The target is a NUDIX hydrolase from Actinospicaceae. The site of interest combines a largely nonpolar stretch of β-strands with nearby loops rich in charged side chains.

Target sequence: MTTIGFTPEETAAWYASVPKLALSANAVLRDPEGRVALVRNTYREGWSLPGGVVDDNEPPADACVREVREELGFEVSPDAPVRLLAVQWAERGQGPVQFLSLTFDVGVCPDPSALRPQEDEIAEIGFFAVDELPEDLRPFMRARMDAINAGGFHDVAYLESRLR

Starting minibinder, 78 residues: SNENLDEVVDQLYQMTMKQFKKTGGNIKELVKFLMEILGPTEEEGLKMAKEFKEAAGGDPKDLYELFKNQVLDFWARK

Structure prediction before any mutation:
């Protein structure tokens, strides 16, 4: 029910007027040797970080943990800190949507052989040394990983991916 | 800049597929979603949604390429 100053219709109009962006979350999951988990999707070429779109009213860190479970079959330890590593803004083109991608360190997978790719979306899981990331890692994510690596996985990297 | 465009398309595809699966492939909901994230007219959105749904039963790579072309063609008209 509305309070003084706003009806339901006025509240809806205000929300429609507020700028929007889509939100995604990706995970850095490493093996005990410090190699980073990447996936190949069934629907396109190239390696990418595990992750996906953040659900409505879902904290991005929770989305990251959920996606790692869904895509890799891996349960992030409840004791493991989920730490922000990068924020990457992507300029929108002609459409209404700009993007913000958050990348989190979700800790260590002690046994990569126990991972189970989500069969209809993930074709392959691979682990790569941070200085030997595959050449066909998606460029948006390569830029992000380069910045994270330059900060030693300690600093939060901020990136802007512009179309021009 | 093509690199940014490729990533934007990939994220739009992921959002669209997630919505499509969530609604059981409902065309009306997909049109609404596409209008919200891409901004086509209802007529344009309906055409995009029907083509997407028709392709969704086939090879995932074909669906992705169809969607990518839909987005690029839509943006080229603007």
């Amino acid at each position: 029910m509305t309070t003084i100053g706003f009806t339901p219709e006025e509240t809806a109009a205000w929300y429609a007027s507020v700028p929007k962006l889509a939100l995604s979350a990706n995970a850095v999951l490493r093996d005990p040797e410090g190699r980073v988990a990447l996936v190949r999707n069934t629907y396109r070429e190239g390696w990418s970080l595990p992750g996906g779109v953040v659900d409505d009213n879902e904290p991005p860190a929770d989305a990251c943990v959920r996606e790692v479970r869904e895509e890799l079959g891996f349960e992030v330890s409840p004791d493991a800190p989920v730490r922000l590593l990068a924020v990457q803004w992507a300029e929108r083109g002609q459409g209404p949507v700009q993007f913000l991608s958050l990348t989190f360190d979700v800790g260590v997978c002690p046994d990569p052989s126990a991972l189970r790719p989500q069969e209809d979306e993930i074709a392959e899981i691979g682990f790569f040394a941070v200085d030997e990331l595959p050449e066909d890692l998606r460029p948006f994510m390569r830029a992000r990983m380069d910045a994270i690596n330059a900060g030693g996985f300690h600093d939060v990297a901020y990136l802007e991916s512009r179309l021009r | 800049s093509n690199e940014n465009l490729d990533e934007v398309v990939d994220q739009l595809y992921q959002m669209t597929m997630k919505q499509f699966k969530k609604t059981g492939g409902n065309i009306k909901e997909l049109v609404k979603f596409l209008m919200e994230i891409l901004g086509p007219t209802e007529e344009e959105g309906l055409k995009m949604a029907k083509e997407f749904k028709e392709a969704a039963g086939g090879d995932p790579k074909d669906l992705y390429e169809l969607f990518k072309n839909q987005v690029l063609d839509f943006w080229a008209r603007k």

All structures and binding effects here come from computation, not measurement. Each step mutates the parent sequence, meaning the best design so far. Mutated residues always belong to the binder, and their contact partners to the target.

## Step 1: Positions 6 and 61

Q: D6 hydrogen-bonds to R138 through its backbone, while K61 rests on Y43 and forms a salt bridge with E45. What do D6→M and K61→R do?

A: Predicted binding is essentially unchanged, so the parent sequence stays. M6 only grazes R138. R61 keeps both lysine contacts and bonds to the T42 backbone, suggesting that either positive side chain serves.

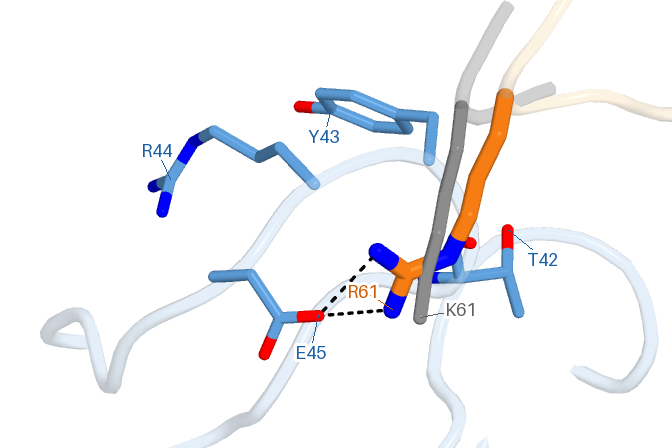
K61→R beside target T42, Y43, R44 and E45, with the old side chain gray, the new one orange and target residues blue. In every panel, a dashed line is a polar contact in that particular model; the discussion ignores those that don't recur across predictions.

## Step 2: Positions 1 and 18

Q: S1 has no lasting contact, and K18 pairs with D55 near the positive R66. How do S1→H and K18→Q fare?

A: They make little predicted difference and are dropped. H1 stays free, and Q18 hydrogen-bonds to D55. Relief from R66 repulsion may offset the lost salt bridge.

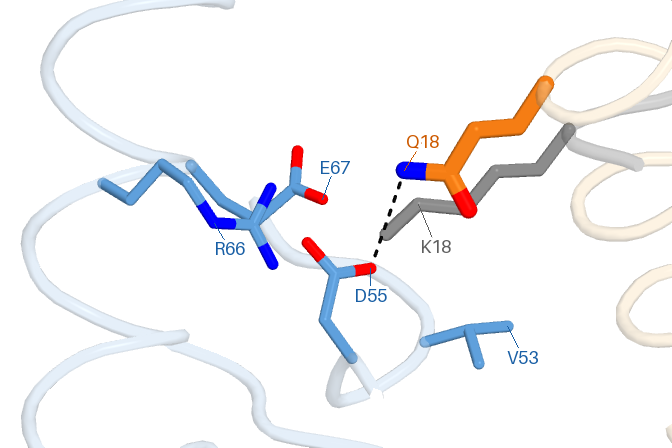
K18→Q with target D55 and R66.

## Step 3: Positions 7, 13 and 15

Q: E7 pairs with R138 and touches F140, Y13 meets Y43, and M15 lies against A22, V53 and F99. What follows from E7→P, Y13→W and M15→N?

A: The variant is predicted to bind more weakly and is discarded. In a shifted pose, W13 still meets Y43, P7 touches F99, and N15 loses hold. The missing salt bridge, lost nonpolar packing and a proline inside a helix could all contribute.

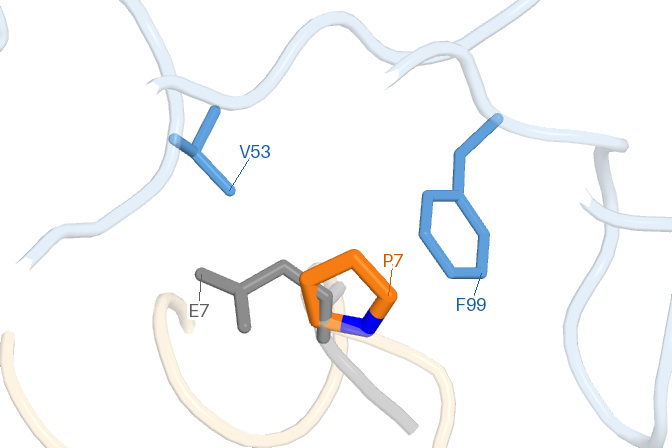
E7→P with target V53 and F99, the old binder overlaid on the new pose.

## Step 4: Positions 1, 13 and 61

Q: S1 is free, Y13 and K61 both touch Y43, and K61 pairs with E45. What about S1→D, Y13→L and K61→N?

A: They are predicted to impair binding, so the parent sequence stands. D1 brushes R164 and L13 retains Y43, but N61 merely touches E45. Binder K18 also loses its salt bridge. Smaller side chains may enclose Y43 less well.

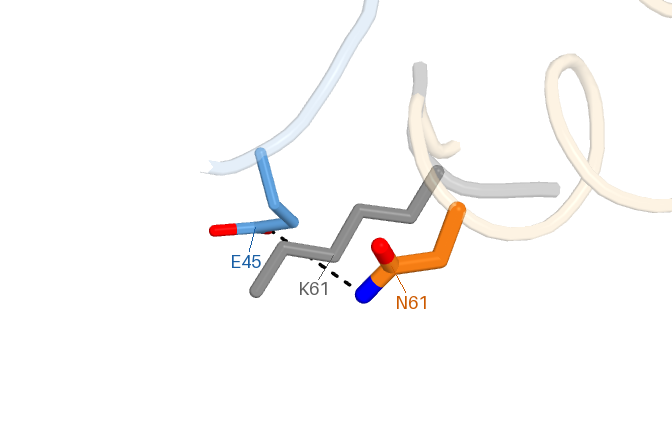
K61→N with target E45, the old binder overlaid on the new pose.

## Step 5: Positions 2 and 12

Q: N2 has no stable partner, and L12, in the first helix, leans on F99. What happens with N2→D and L12→Y?

A: This design is predicted to bind more tightly and becomes the parent sequence. D2 remains free, while Y12 reaches P96 as well as F99. The broader aromatic surface is a plausible cause, though neither mutation is tested alone.

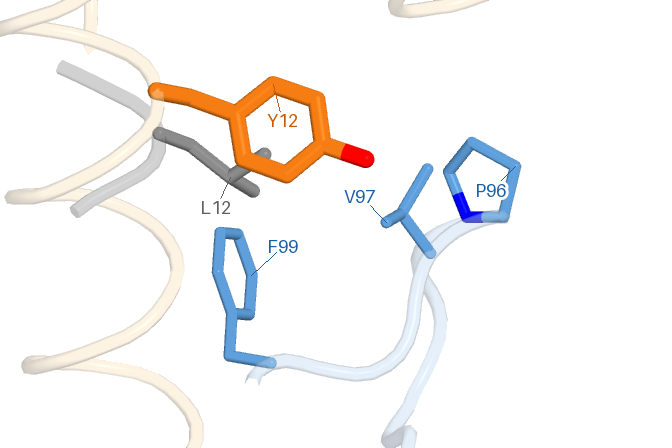
L12→Y with target P96, V97 and F99.

## Step 6: Positions 3 and 64

Q: E3 touches P139, and Y64, in the fourth helix, lies against Y43 and R44. What do E3→P and Y64→F bring?

A: They are predicted to improve binding, and both carry forward. Each keeps its partners, while binder D6 gains a salt bridge to R44 and binder D10 a hydrogen bond to Y43. Removing the hydroxyl may let these polar groups rearrange, and proline may steady the start of the first helix.

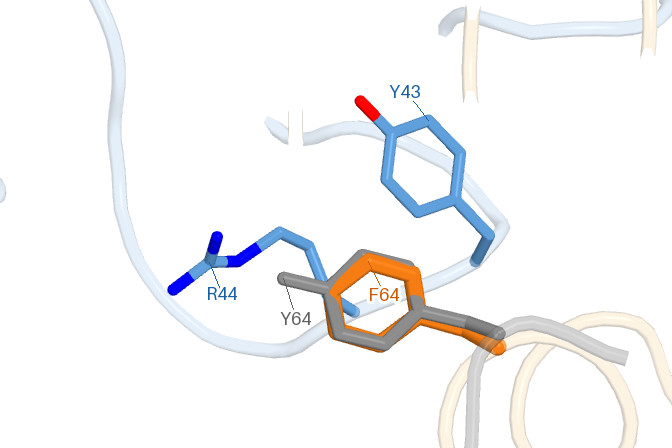
Y64→F with target Y43 and R44.

## Step 7: Positions 13 and 14

Q: Y13 presses against Y43, and Q14 hydrogen-bonds to it. How do Y13→I and Q14→I fare?

A: The variant is predicted to bind much more weakly and is dropped. I13 has no lasting contact, I14 only skims Y43 and E121, and binder D10 loses Y43. Isoleucine probably replaces neither the ring nor the polar group around this target tyrosine.

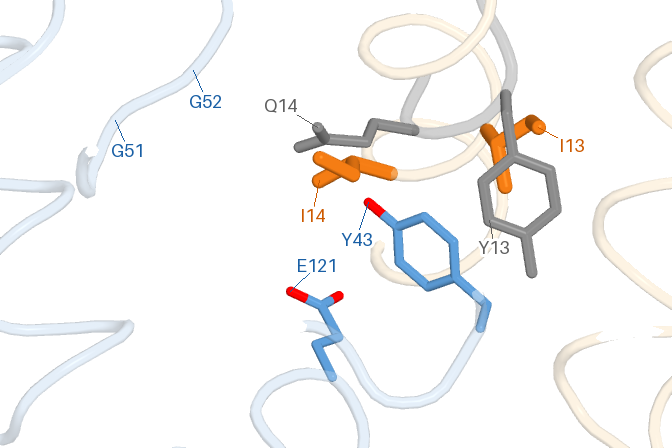
Q14→I and Y13→I with target Y43, G51, G52 and E121.

## Step 8: Positions 5 and 21

Q: L5 grazes G95, and K21 forms a salt bridge with D120. What is the effect of L5→R and K21→Q?

A: The pair is predicted to impair binding and is not kept. R5 just reaches L163, Q21 just reaches E121, and binder Y12 leaves P96. Losing the positive charge beside an acidic loop is a likely cost.

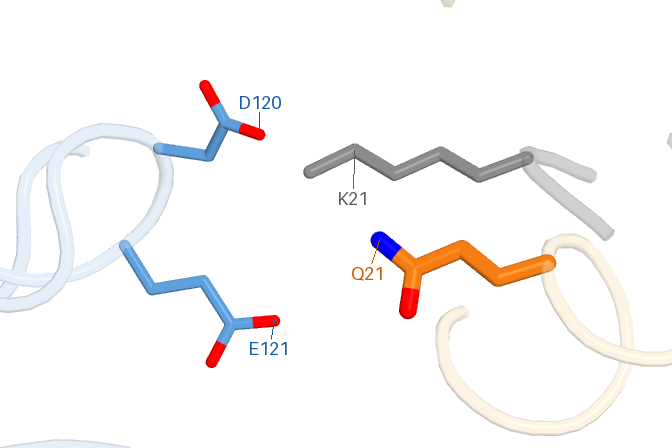
K21→Q with target D120 and E121.

## Step 9: Positions 2 and 18

Q: D2 brushes L163, and K18 pairs with D55 beside R66. Do D2→N and K18→R matter?

A: Predicted binding holds about level, so the parent sequence remains. The pose shifts, and N2 bonds to the L163 backbone. R18 seems to reproduce both the attraction and the repulsion of lysine.

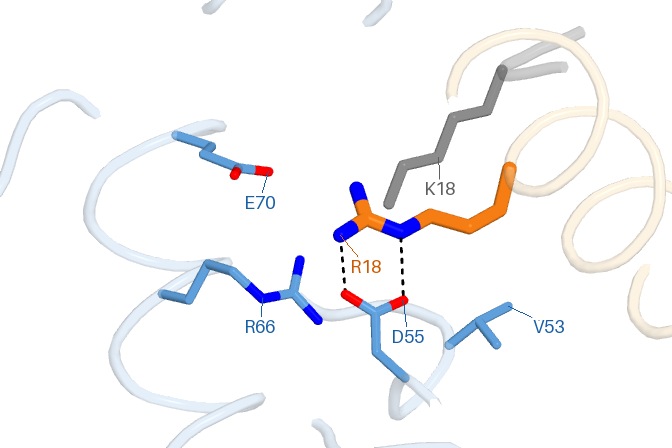
K18→R with target D55 and R66.

## Step 10: Positions 5 and 13

Q: L5 skims G95, and Y13 rests on Y43. What comes of L5→V and Y13→F?

A: They are predicted to impair binding severely and are discarded. V5 grazes L163 and F13 still meets Y43, while binder Y12 loses P96 and binder D6 and K61 lose R44. These contacts do not readily explain so large a drop. The missing hydroxyl or valine's poor fit in helices may matter.

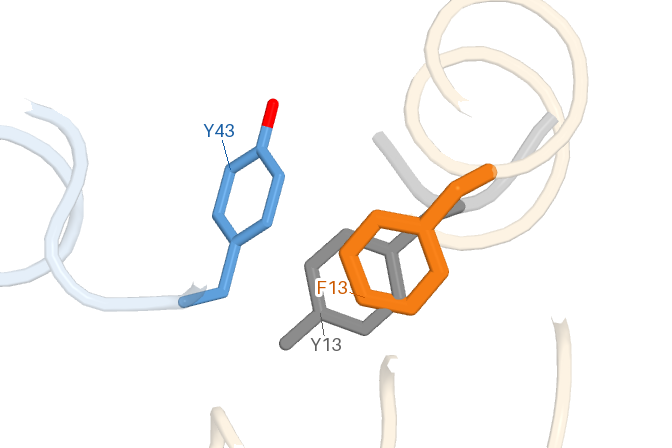
Y13→F with target Y43.

## Step 11: Positions 5 and 61

Q: L5 lightly touches G95, while K61 lies along Y43 and R44 and pairs with E45. What about L5→M and K61→Q?

A: Little changes in predicted binding, and neither is retained. In a shifted pose, M5 settles against L163, and Q61 keeps Y43 while hydrogen-bonding to E45. A long polar side chain may suffice at 61, unless M5 masks a loss.

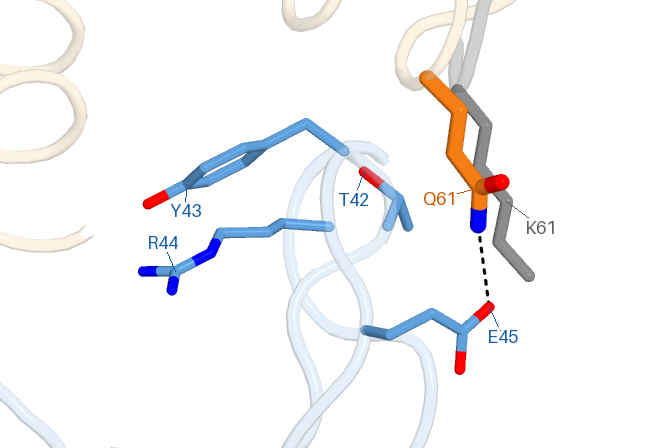
K61→Q with target T42, Y43, R44 and E45.

## Step 12: Positions 7, 8 and 10

Q: E7 touches F99 and F140 and pairs with R138, V8 meets P96 and F99, and D10 engages Y43, R44 and R138. What do E7→Q, V8→M and D10→E do?

A: The result is predicted to bind more weakly and is set aside. M8 contacts V97 and F99, and E10 keeps both arginine salt bridges, but Q7 loses its own. That loss, or crowding by the longer side chains, may be responsible.

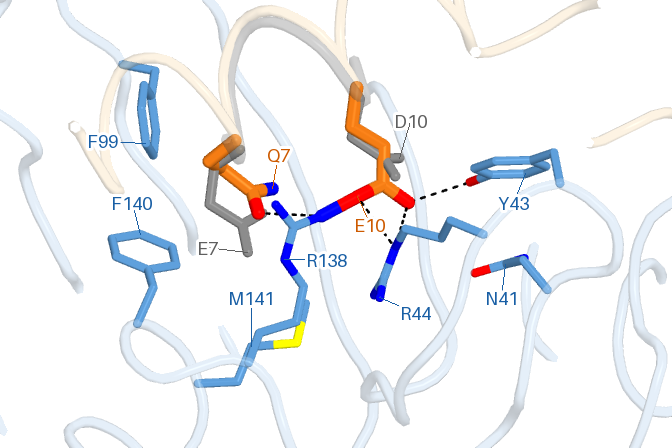
D10→E and E7→Q with target Y43, R44, F99, R138 and F140.

## Step 13: Positions 12, 34 and 64

Q: Y12 touches P96, L34 in the second helix has no target partner, and F64 meets Y43 and R44. How do Y12→L, L34→A and F64→Y fare?

A: Together they are predicted to impair binding, leaving the parent sequence in place. L12 and A34 make no lasting contact. Y64 keeps its partners, but binder D10 loses Y43. This appears to undo gains from steps 5 and 6, although A34 could also affect the fold.

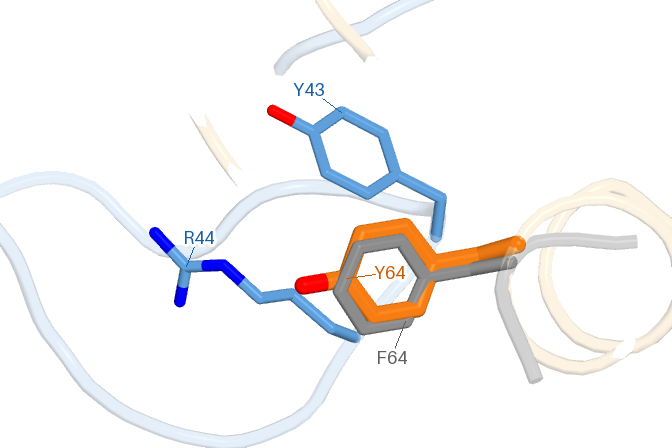
F64→Y with target Y43 and R44.

## Step 14: Positions 6, 11 and 64

Q: D6 pairs with R44 and R138, Q11 touches V53, and F64 rests on Y43 and R44. What follows from D6→N, Q11→A and F64→E?

A: The variant is predicted to bind far more weakly and is rejected. It cannot be placed reliably on the target, so its contacts are unknown. Removing salt bridges and packing at once may be too much.

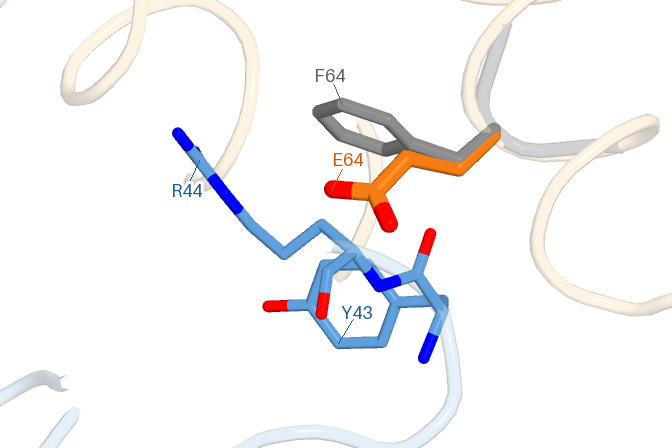
F64→E with target Y43 and R44, the variant overlaid on the earlier pose.

## Step 15: Positions 6 and 21

Q: D6 pairs with R44 and R138, and K21 with D120. What happens with D6→E and K21→R?

A: Although they preserve charge, they are predicted to impair binding and are dropped. E6 only brushes R44, and R21 pairs with E121 instead. Side-chain length and shape probably count alongside charge.

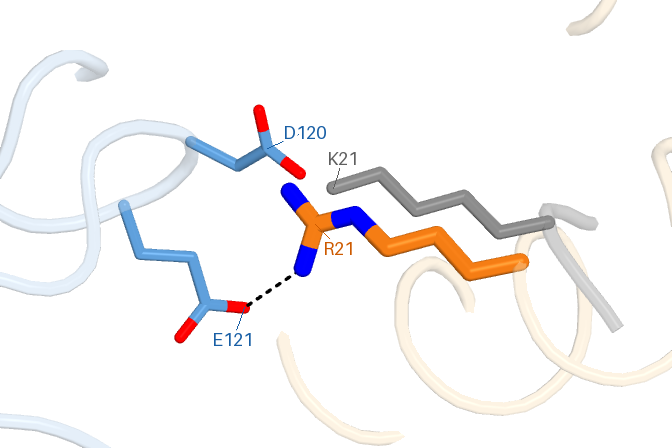
K21→R with target D120 and E121.

## Step 16: Positions 8, 11 and 15

Q: V8 touches P96 and F99, while Q11 and M15 both meet V53. What do V8→I, Q11→M and M15→L bring?

A: The design is predicted to bind more tightly and becomes the parent sequence. I8 lies against V97 and F99, M11 spans S24, V53 and F99, and L15 keeps V53. Together they probably cover the nonpolar strand surface better.

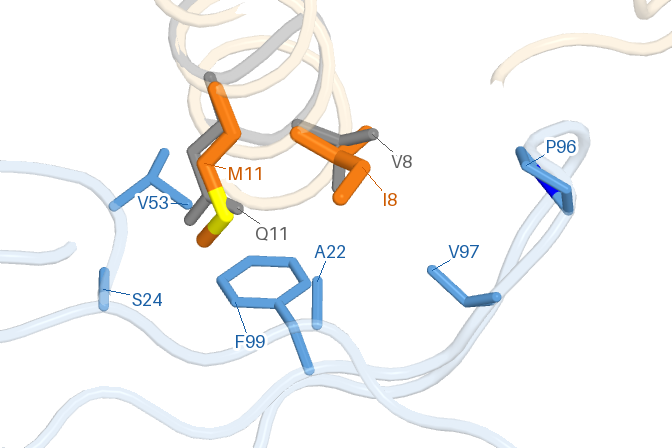
Q11→M and V8→I with target S24, V53, V97 and F99.

## Step 17: Positions 18 and 64

Q: K18 pairs with D55 near R66, and F64 sits against Y43 and R44. What is the effect of K18→L and F64→Y?

A: They are predicted to impair binding greatly and are not kept. The pose shifts, L18 scarcely reaches D55, and binder N4 loses hydrogen bonds to E91 and S161. Y64 keeps its partners. Depriving D55 of a polar partner and restoring the hydroxyl may both contribute.

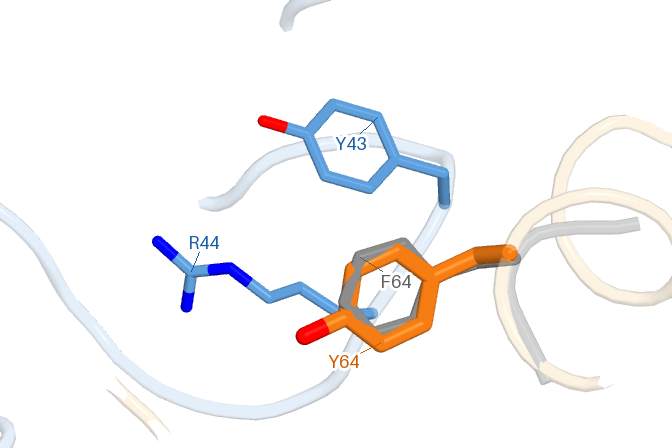
F64→Y with target Y43 and R44.

## What this target wants

The best design comes from step 16 and is predicted to bind far more tightly than the start. It carries N2→D, E3→P, V8→I, Q11→M, L12→Y, M15→L and Y64→F.

Final sequence: SDPNLDEIVDMYYQLTMKQFKKTGGNIKELVKFLMEILGPTEEEGLKMAKEFKEAAGGDPKDLFELFKNQVLDFWARK

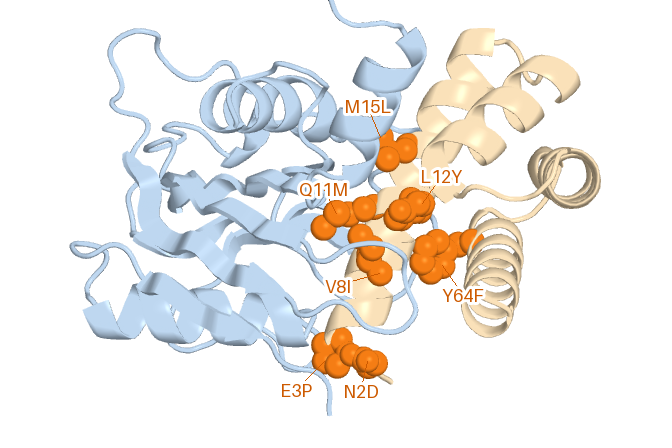
The final complex, with the target pale blue, the binder pale orange and side chains that differ from the start as orange spheres.

The predictions favor a first helix with a nonpolar face, where binder I8, M11, Y12 and L15 cover target V53, P96, V97 and F99. Polar contacts flank this face. Binder N4 hydrogen-bonds to E91 and S161, acidic E7 and D10 meet target R138, and D10 also pairs with R44. Farther along, binder K18 meets D55, and K21 meets D120 and E121.

Around target Y43 and R44, the predictions favor tyrosine at binder position 13, phenylalanine at 64 and a long polar side chain at 61. Position 18 appears to accept lysine, arginine or glutamine.

Because the mutations come in groups, individual blame is uncertain. Still, the predictions argue against replacing Y13 or K21, neutralizing E7, or placing a small polar residue at 15, leucine at 18, or a hydroxyl or negative charge at 64.